Shaping a minibinder against a Leptospira HicA toxin

This site on the Leptospira type II toxin-antitoxin system HicA family toxin poses a mixed chemical problem. Aromatic rings lie along its strands among lysines and arginines, so a partner must cover greasy surface while accommodating positive charge. The structures and outcomes described here came from predictions, and none was measured.

Target sequence: MSSFNTKEMMSSLVRKGFVEQPARDHHFYFFYYKGKKTNIFTKISHGSDYKEYRDRLFSSVKKQLRFKTNEDLKKFSECTFTEEQYIKLLQEEGLIENDENSSLDPSH

Starting 80-residue minibinder: NKTDREILVELSSEVLLKLYNPVSPKDLEKQRRILEAIKRVNPKKGRKFLESIREFIEDDEELDEELKEKVIKIINEVLQ

Predicted complex (target, then binder):
């Protein structure tokens, strides 16, 4: 069973371009790409009862961040999955614009 | 000028953030109107955003179950 440390995940999210928006005791993290908020987000709770996410909580974050494997989400939380790798994953899934498309069509 | 996508992202984040603050019956009516606006901004894209919000709520373990059921019911009504 895979798990991640919530403090590590919250730090990793910010390092990878997510912006925290608190809602009382909950921390929402919204992914921004080229200065614009996307519809990719997650919520991480912290405190003594939420030091680690496993089982359903782990799986929910995996789906929300668009990971297909537990290993990749774990790497993401430990900062061994880079921001560049995450952007590439999202581009391959068609969830954000592809850099190749952006650079190839200036005229429309 | 904001695009439809930018508007949908902001409306979706607004309704989600409000759900995790203290909620009254009055707040649920406001959330219904935001959910209805999401559909009206762009019927095809709005439906996808509503389905994403519903999935997030269904998977959540921290919302009060009565509130969760009421919100999911509202989303389903808007999606009809």
């Amino acid at each position: 069973m895979s798990s991640f440390n919530t403090k590590e995940m919250m730090s990793s999210l910010v390092r990878k371009g997510f912006v925290e928006q608190p809602a009382r005791d909950h921390h929402f993290y919204f992914f921004y790409y080229k200065g614009k908020k996307t519809n990719i987000f997650t919520k991480i709770s912290h405190g003594s009862d939420y030091k680690e996410y496993r089982d359903r909580l782990f799986s929910s974050v995996k789906k929300q961040l668009r990971f297909k494997t537990n290993e990749d989400l774990k790497k993401f939380s430990e900062c061994t999955f880079t921001e560049e790798q995450y952007i590439k994953l999202l581009q391959e899934e068609g969830l954000i614009e592809n850099d190749e498309n952006s650079s190839l069509d200036p005229s429309h | 000028n904001k695009t439809d996508r930018e508007i949908l992202v902001e409306l979706s984040s607004e309704v989600l953030l409000k759900l995790y603050n203290p909620v009254s019956p009055k707040d649920l009516e406001k959330q219904r109107r935001i959910l209805e606006a999401i559909k009206r901004v762009n019927p095809k894209k709005g439906r996808k955003f509503l389905e994403s919000i519903r999935e997030f709520i269904e998977d959540d373990e921290e919302l009060d179950e009565e509130l969760k059921e009421k919100v999911i019911k509202i989303i389903n009504e808007v999606l009809q």

The binder faced the toxin with helices 1 and 3 and the loops following them. Each design mutated the template, meaning the best binder so far.

The first design was Y20S/E55F/E62Q. Binder Y20 had lain against target H26, F28 and K43, E55 had paired with target K63, and E62 had engaged target H26, K43, S45 and Y50. The toxin was predicted to find this a much looser partner. S20 hydrogen-bonded to target H26, Q62 to target S45, and both glutamates' salt bridges disappeared. Lost aromatic packing and charge pairing may both have mattered.

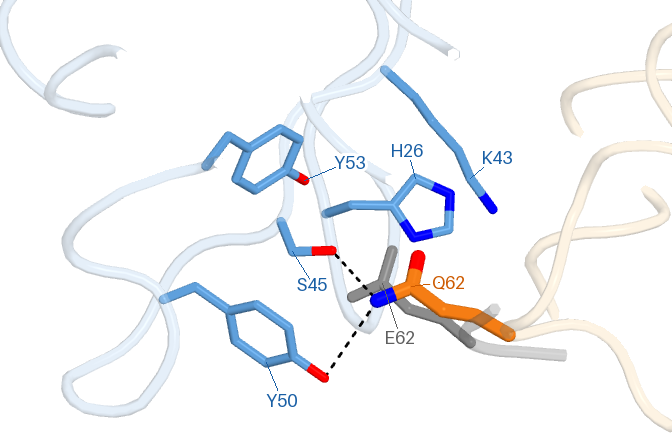
E62Q near target H26, K43, S45 and Y50, with the old side chain gray, the new one orange and target residues blue. Dashes in these pictures mark polar contacts in a single prediction; the text goes by what most predictions agree on, which may be fewer bonds.

E6W/D59W/E61G replaced acids paired with target K36, K63 and R56, respectively. It shifted predicted binding very unfavorably. No reliable pose emerged, so blaming the lost salt bridges is conjecture.

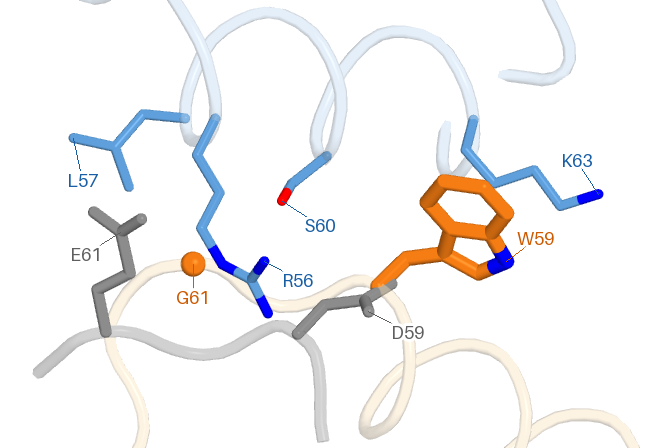
D59W and E61G near target R56, L57, S60 and K63.

E55Q/F56M altered helix 3, where E55 paired with target K63 and F56 nestled among target F28, F41, K43 and Q64. For modelled binding, it was strongly detrimental. Q55 only grazed target K63, and M56 missed target Q64. Methionine may fill this aromatic patch less well than a ring, although a charge was lost too.

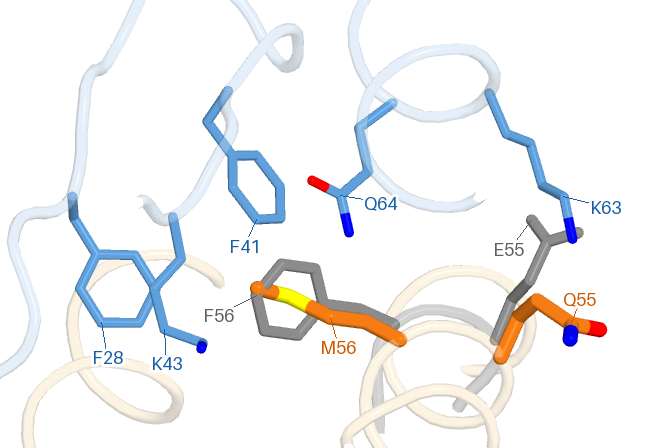
F56M and E55Q near target F28, F41, K43, K63 and Q64.

Y20N/E62L changed two residues that both touched target H26 and K43. The prediction was for a looser partner. N20 merely brushed target A23 and R24, while L62 kept only target Y50. As with serine, a small polar residue probably could not replace the tyrosine's broad face.

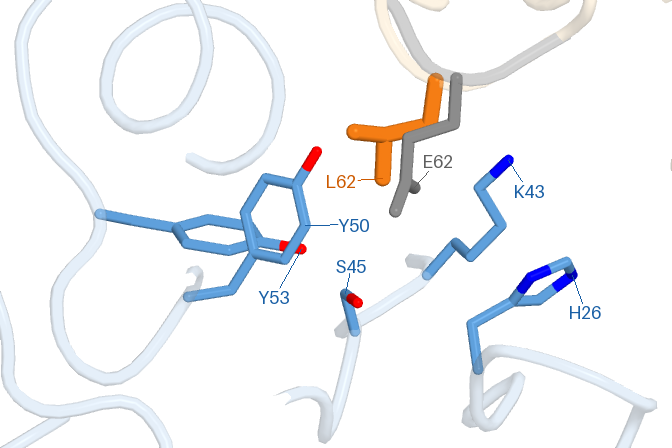
E62L near target H26, K43, S45 and Y50.

P22A/E55D replaced a loop proline resting on target R24 and shortened the acid paired with target K63. Computed binding shifted sharply for the worse. The binder could not be placed with confidence, leaving the cause unresolved.

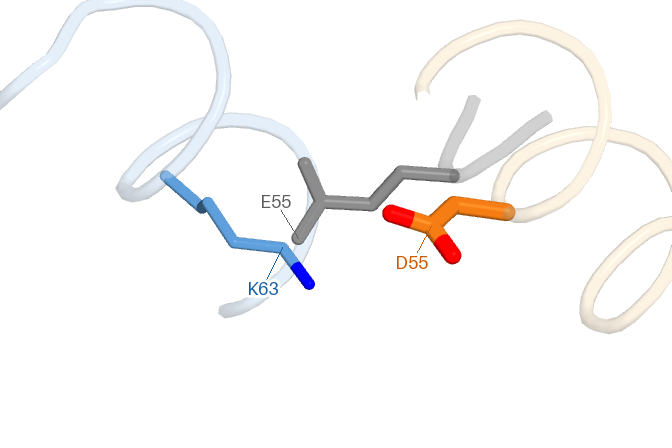
E55D near target K63, with the variant laid onto the template's pose.

F56I/E61D changed the ring amid target F28, F41, K43 and Q64, and the acid paired with target R56. It was very damaging to predicted binding. D61 kept its salt bridge, but I56 reached only target F41, which suggests that the shorter, branched side chain was the main problem.

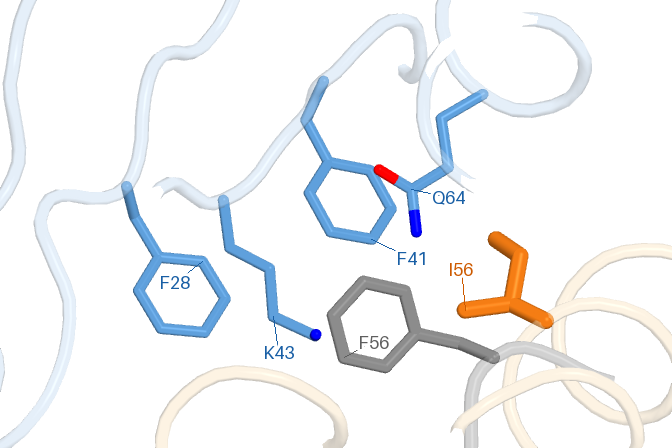
F56I near target F28, F41, K43 and Q64.

In V9I/V15A/K48Q, only V9 had steadily touched the target, along its K37, T38 and N39 loop. The toxin was expected to find this a tighter partner, and it became the template. I9 met the same loop, while A15 and Q48 made no lasting contact. The extra carbon may have improved the fit, and alanine favors helices, but neither effect was isolated.

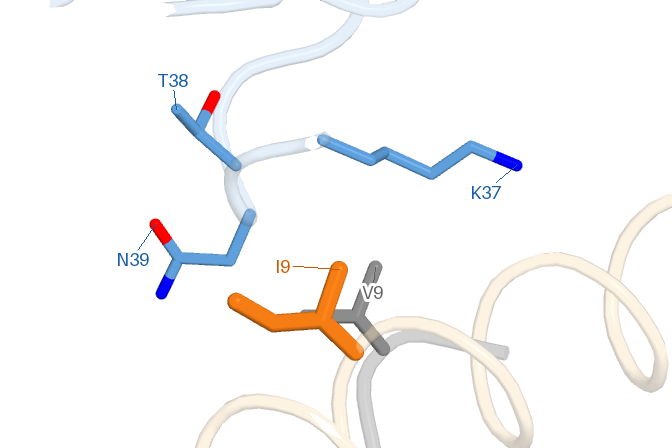
V9I near target K37, T38 and N39.

Next came R5Y/E61W/E62H. In the new template, R5 hydrogen-bonded to target N39 and the target L95 backbone, while E61 and E62 paired with target R56 and K43. Predicted binding shifted unfavorably. Y5 scarcely reached target N39, W61 lay against target R56 and L57, and H62 hydrogen-bonded to target K43, S45 and Y50. These contacts apparently did not repay the lost salt bridges and arginine hydrogen bonds.

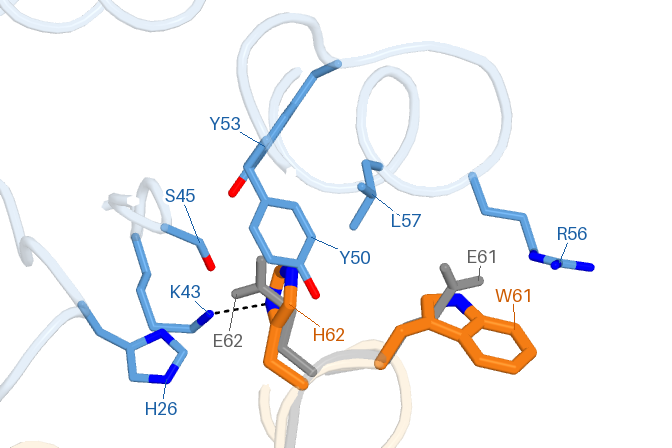
E62H and E61W near target K43, S45, Y50, R56 and L57.

In E10L/L16F/N21K, E10 had lacked a steady partner, L16 had sat on target F28 and F41, and N21 had hydrogen-bonded to target R24. For computed binding, the set was highly detrimental. L10 and K21 made only glancing contact. F16 touched both rings, but binder F56 lost target F28, so the larger residue may have crowded their shared patch.

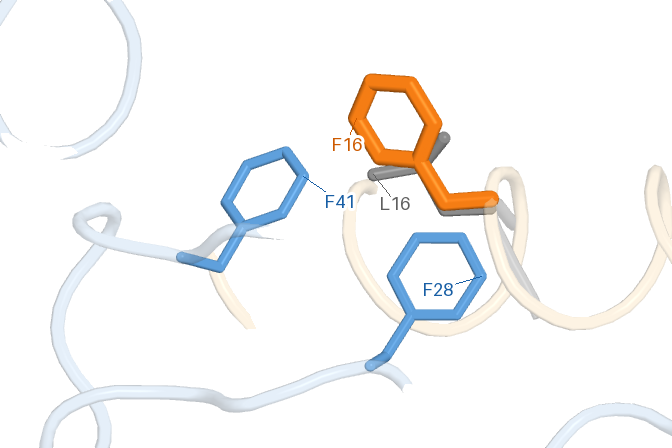
L16F near target F28 and F41.

S12K/E62Q changed a helix 1 serine with no steady contact and the loop glutamate engaging target K43, S45 and Y50. The model made this a tighter partner, and both mutations were carried forward. K12 hydrogen-bonded to target N39 and leaned on target F41. Q62 hydrogen-bonded to target K43, S45 and Y53 and lay against target Y50 and L57. Either could have helped. E62Q had also appeared in the much poorer first design, a reminder that a combination's outcome need not describe each member.

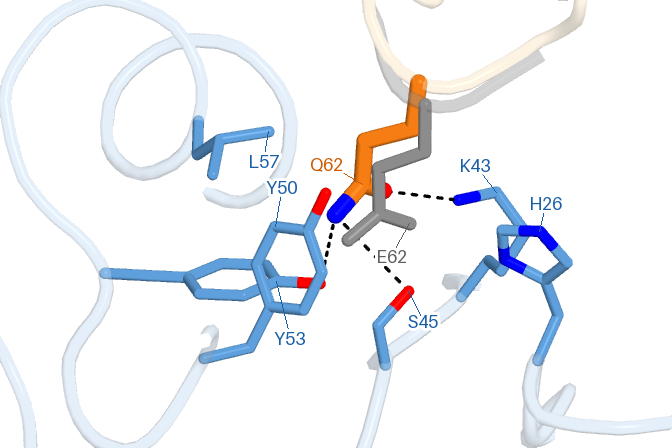
E62Q near target K43, S45, Y50, Y53 and L57.

I9G/L16F removed the side chain lining target K37, T38 and N39 and enlarged the leucine on target F28 and F41. Placed in the template, it lowered predicted binding greatly. G9 lost the loop, and binder E6, K12 and F49 also shed contacts, while F16 gained no new partner. Glycine probably left a gap and loosened the helix, though L16F may share the blame.

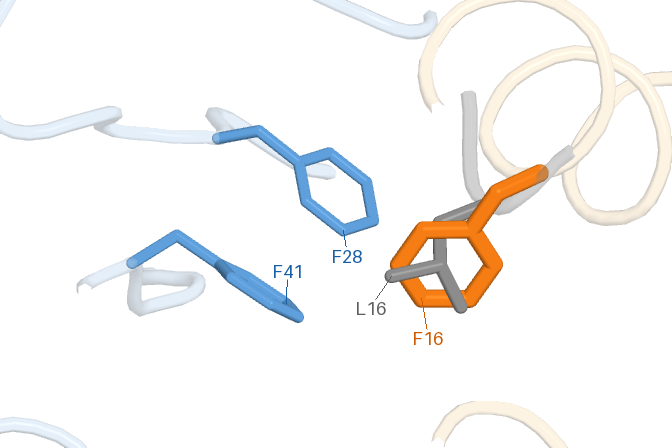
L16F near target F28 and F41.

E10D/Q62L shortened an acid now paired with target K37 and replaced the amide bonded to target K43, S45 and Y53. As far as predicted binding went, it was about neutral, and the template stayed. D10 kept the salt bridge, and L62 retained packing against target Y50 and L57. That packing may matter more than the hydrogen bonds, unless the two mutations offset each other.

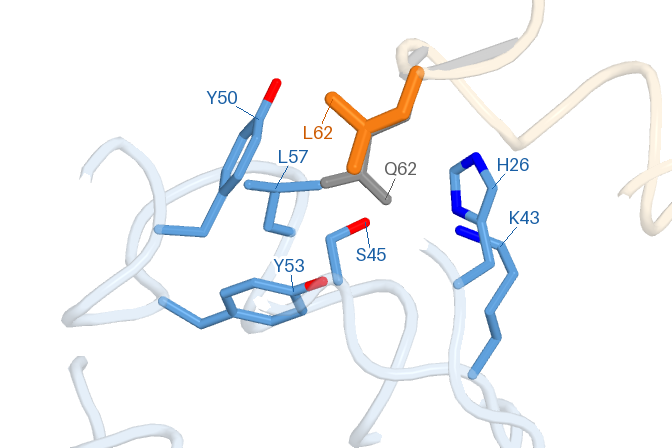
Q62L near target K43, S45, Y50, Y53 and L57.

S13P/E61P replaced a serine touching target F30 and K37 and a glutamate now resting on target L57. A far looser partner was predicted. There was no trustworthy pose to inspect, but proline within helix 1 would be expected to disrupt its backbone hydrogen bonding.

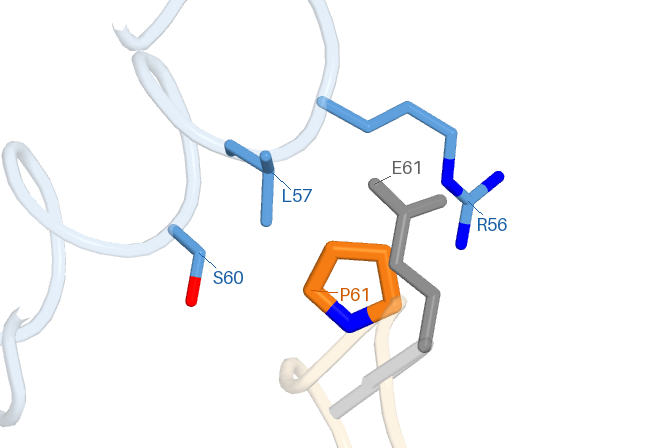
E61P near target R56, L57 and S60.

I9H/F49T changed two hydrophobic residues that converged on target N39. It shifted modelled binding unfavorably. H9 still met target T38 and N39 and hydrogen-bonded to the target K37 backbone, but T49 lost steady contact. The new bond seemingly did not make up for reduced nonpolar cover.

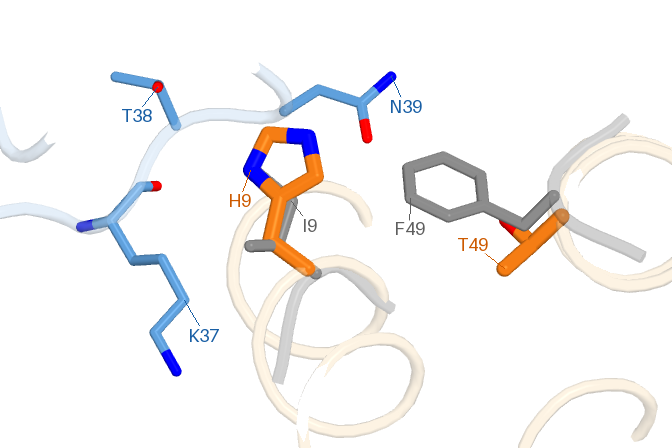
I9H and F49T near target K37, T38 and N39.

S13E/Q62K put charges where serine had met target F30 and K37 and glutamine had bonded to target K43, S45 and Y53. For predicted binding, this was severely detrimental. E13 paired with target K37, but binder E10 lost that partner. K62 touched target H26 and Y50 without hydrogen bonds. The acids probably competed, and lysine may have been unwelcome near target K43.

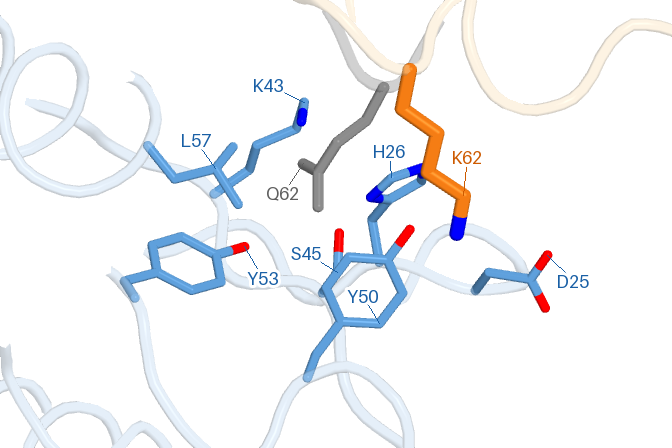
Q62K near target H26, K43, S45, Y50 and Y53.

D60Q/E61K replaced loop acids that had paired with target K43 and rested on target L57, respectively. The toxin was predicted to hold this partner more loosely. Q60 hydrogen-bonded to target K43, K61 sat close to the like charge of target R56, and binder D59 lost its bridge to target K63. This basic surface likely prefers an acidic loop.

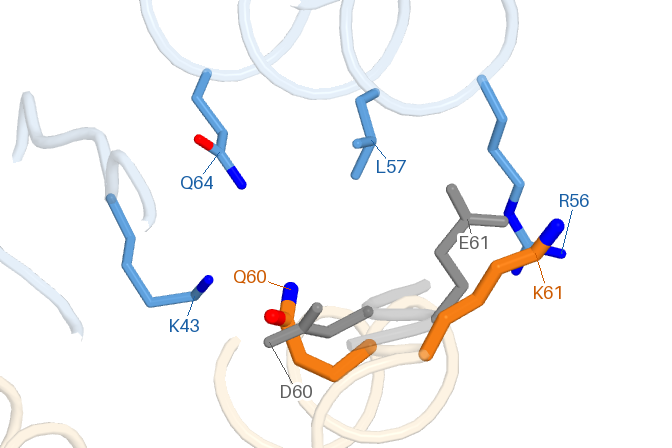
E61K and D60Q near target K43, R56, L57 and Q64.

The best design overall was V9I/S12K/V15A/K48Q/E62Q, with better predicted binding than the start and a confidently modelled interface.

Final sequence: NKTDREILIELKSEALLKLYNPVSPKDLEKQRRILEAIKRVNPKKGRQFLESIREFIEDDEQLDEELKEKVIKIINEVLQ

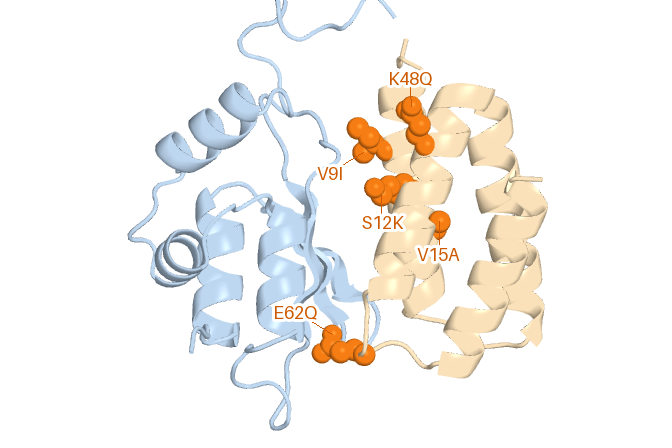
The final complex, with the target pale blue, the binder pale orange and side chains that differ from the start as orange spheres.

The predictions favor a binder that covers target F28 and F41 and their surroundings with aromatic rings at positions 20 and 56 and leucine at 16. They favor hydrophobic I9 and F49 against the loop around target N39, a long hydrogen-bond donor at 12 and a small residue at 13. At the rim, they favor acids at binder 6, 10, 55, 59 and 60 facing the target's lysines, and uncharged glutamine, or perhaps leucine, at 62. Because mutations always came in groups, these preferences remain inferences. On the same evidence, one would avoid shrinking the aromatic anchors, enlarging L16, putting glycine or proline within helix 1, or placing lysine at binder 61 or 62.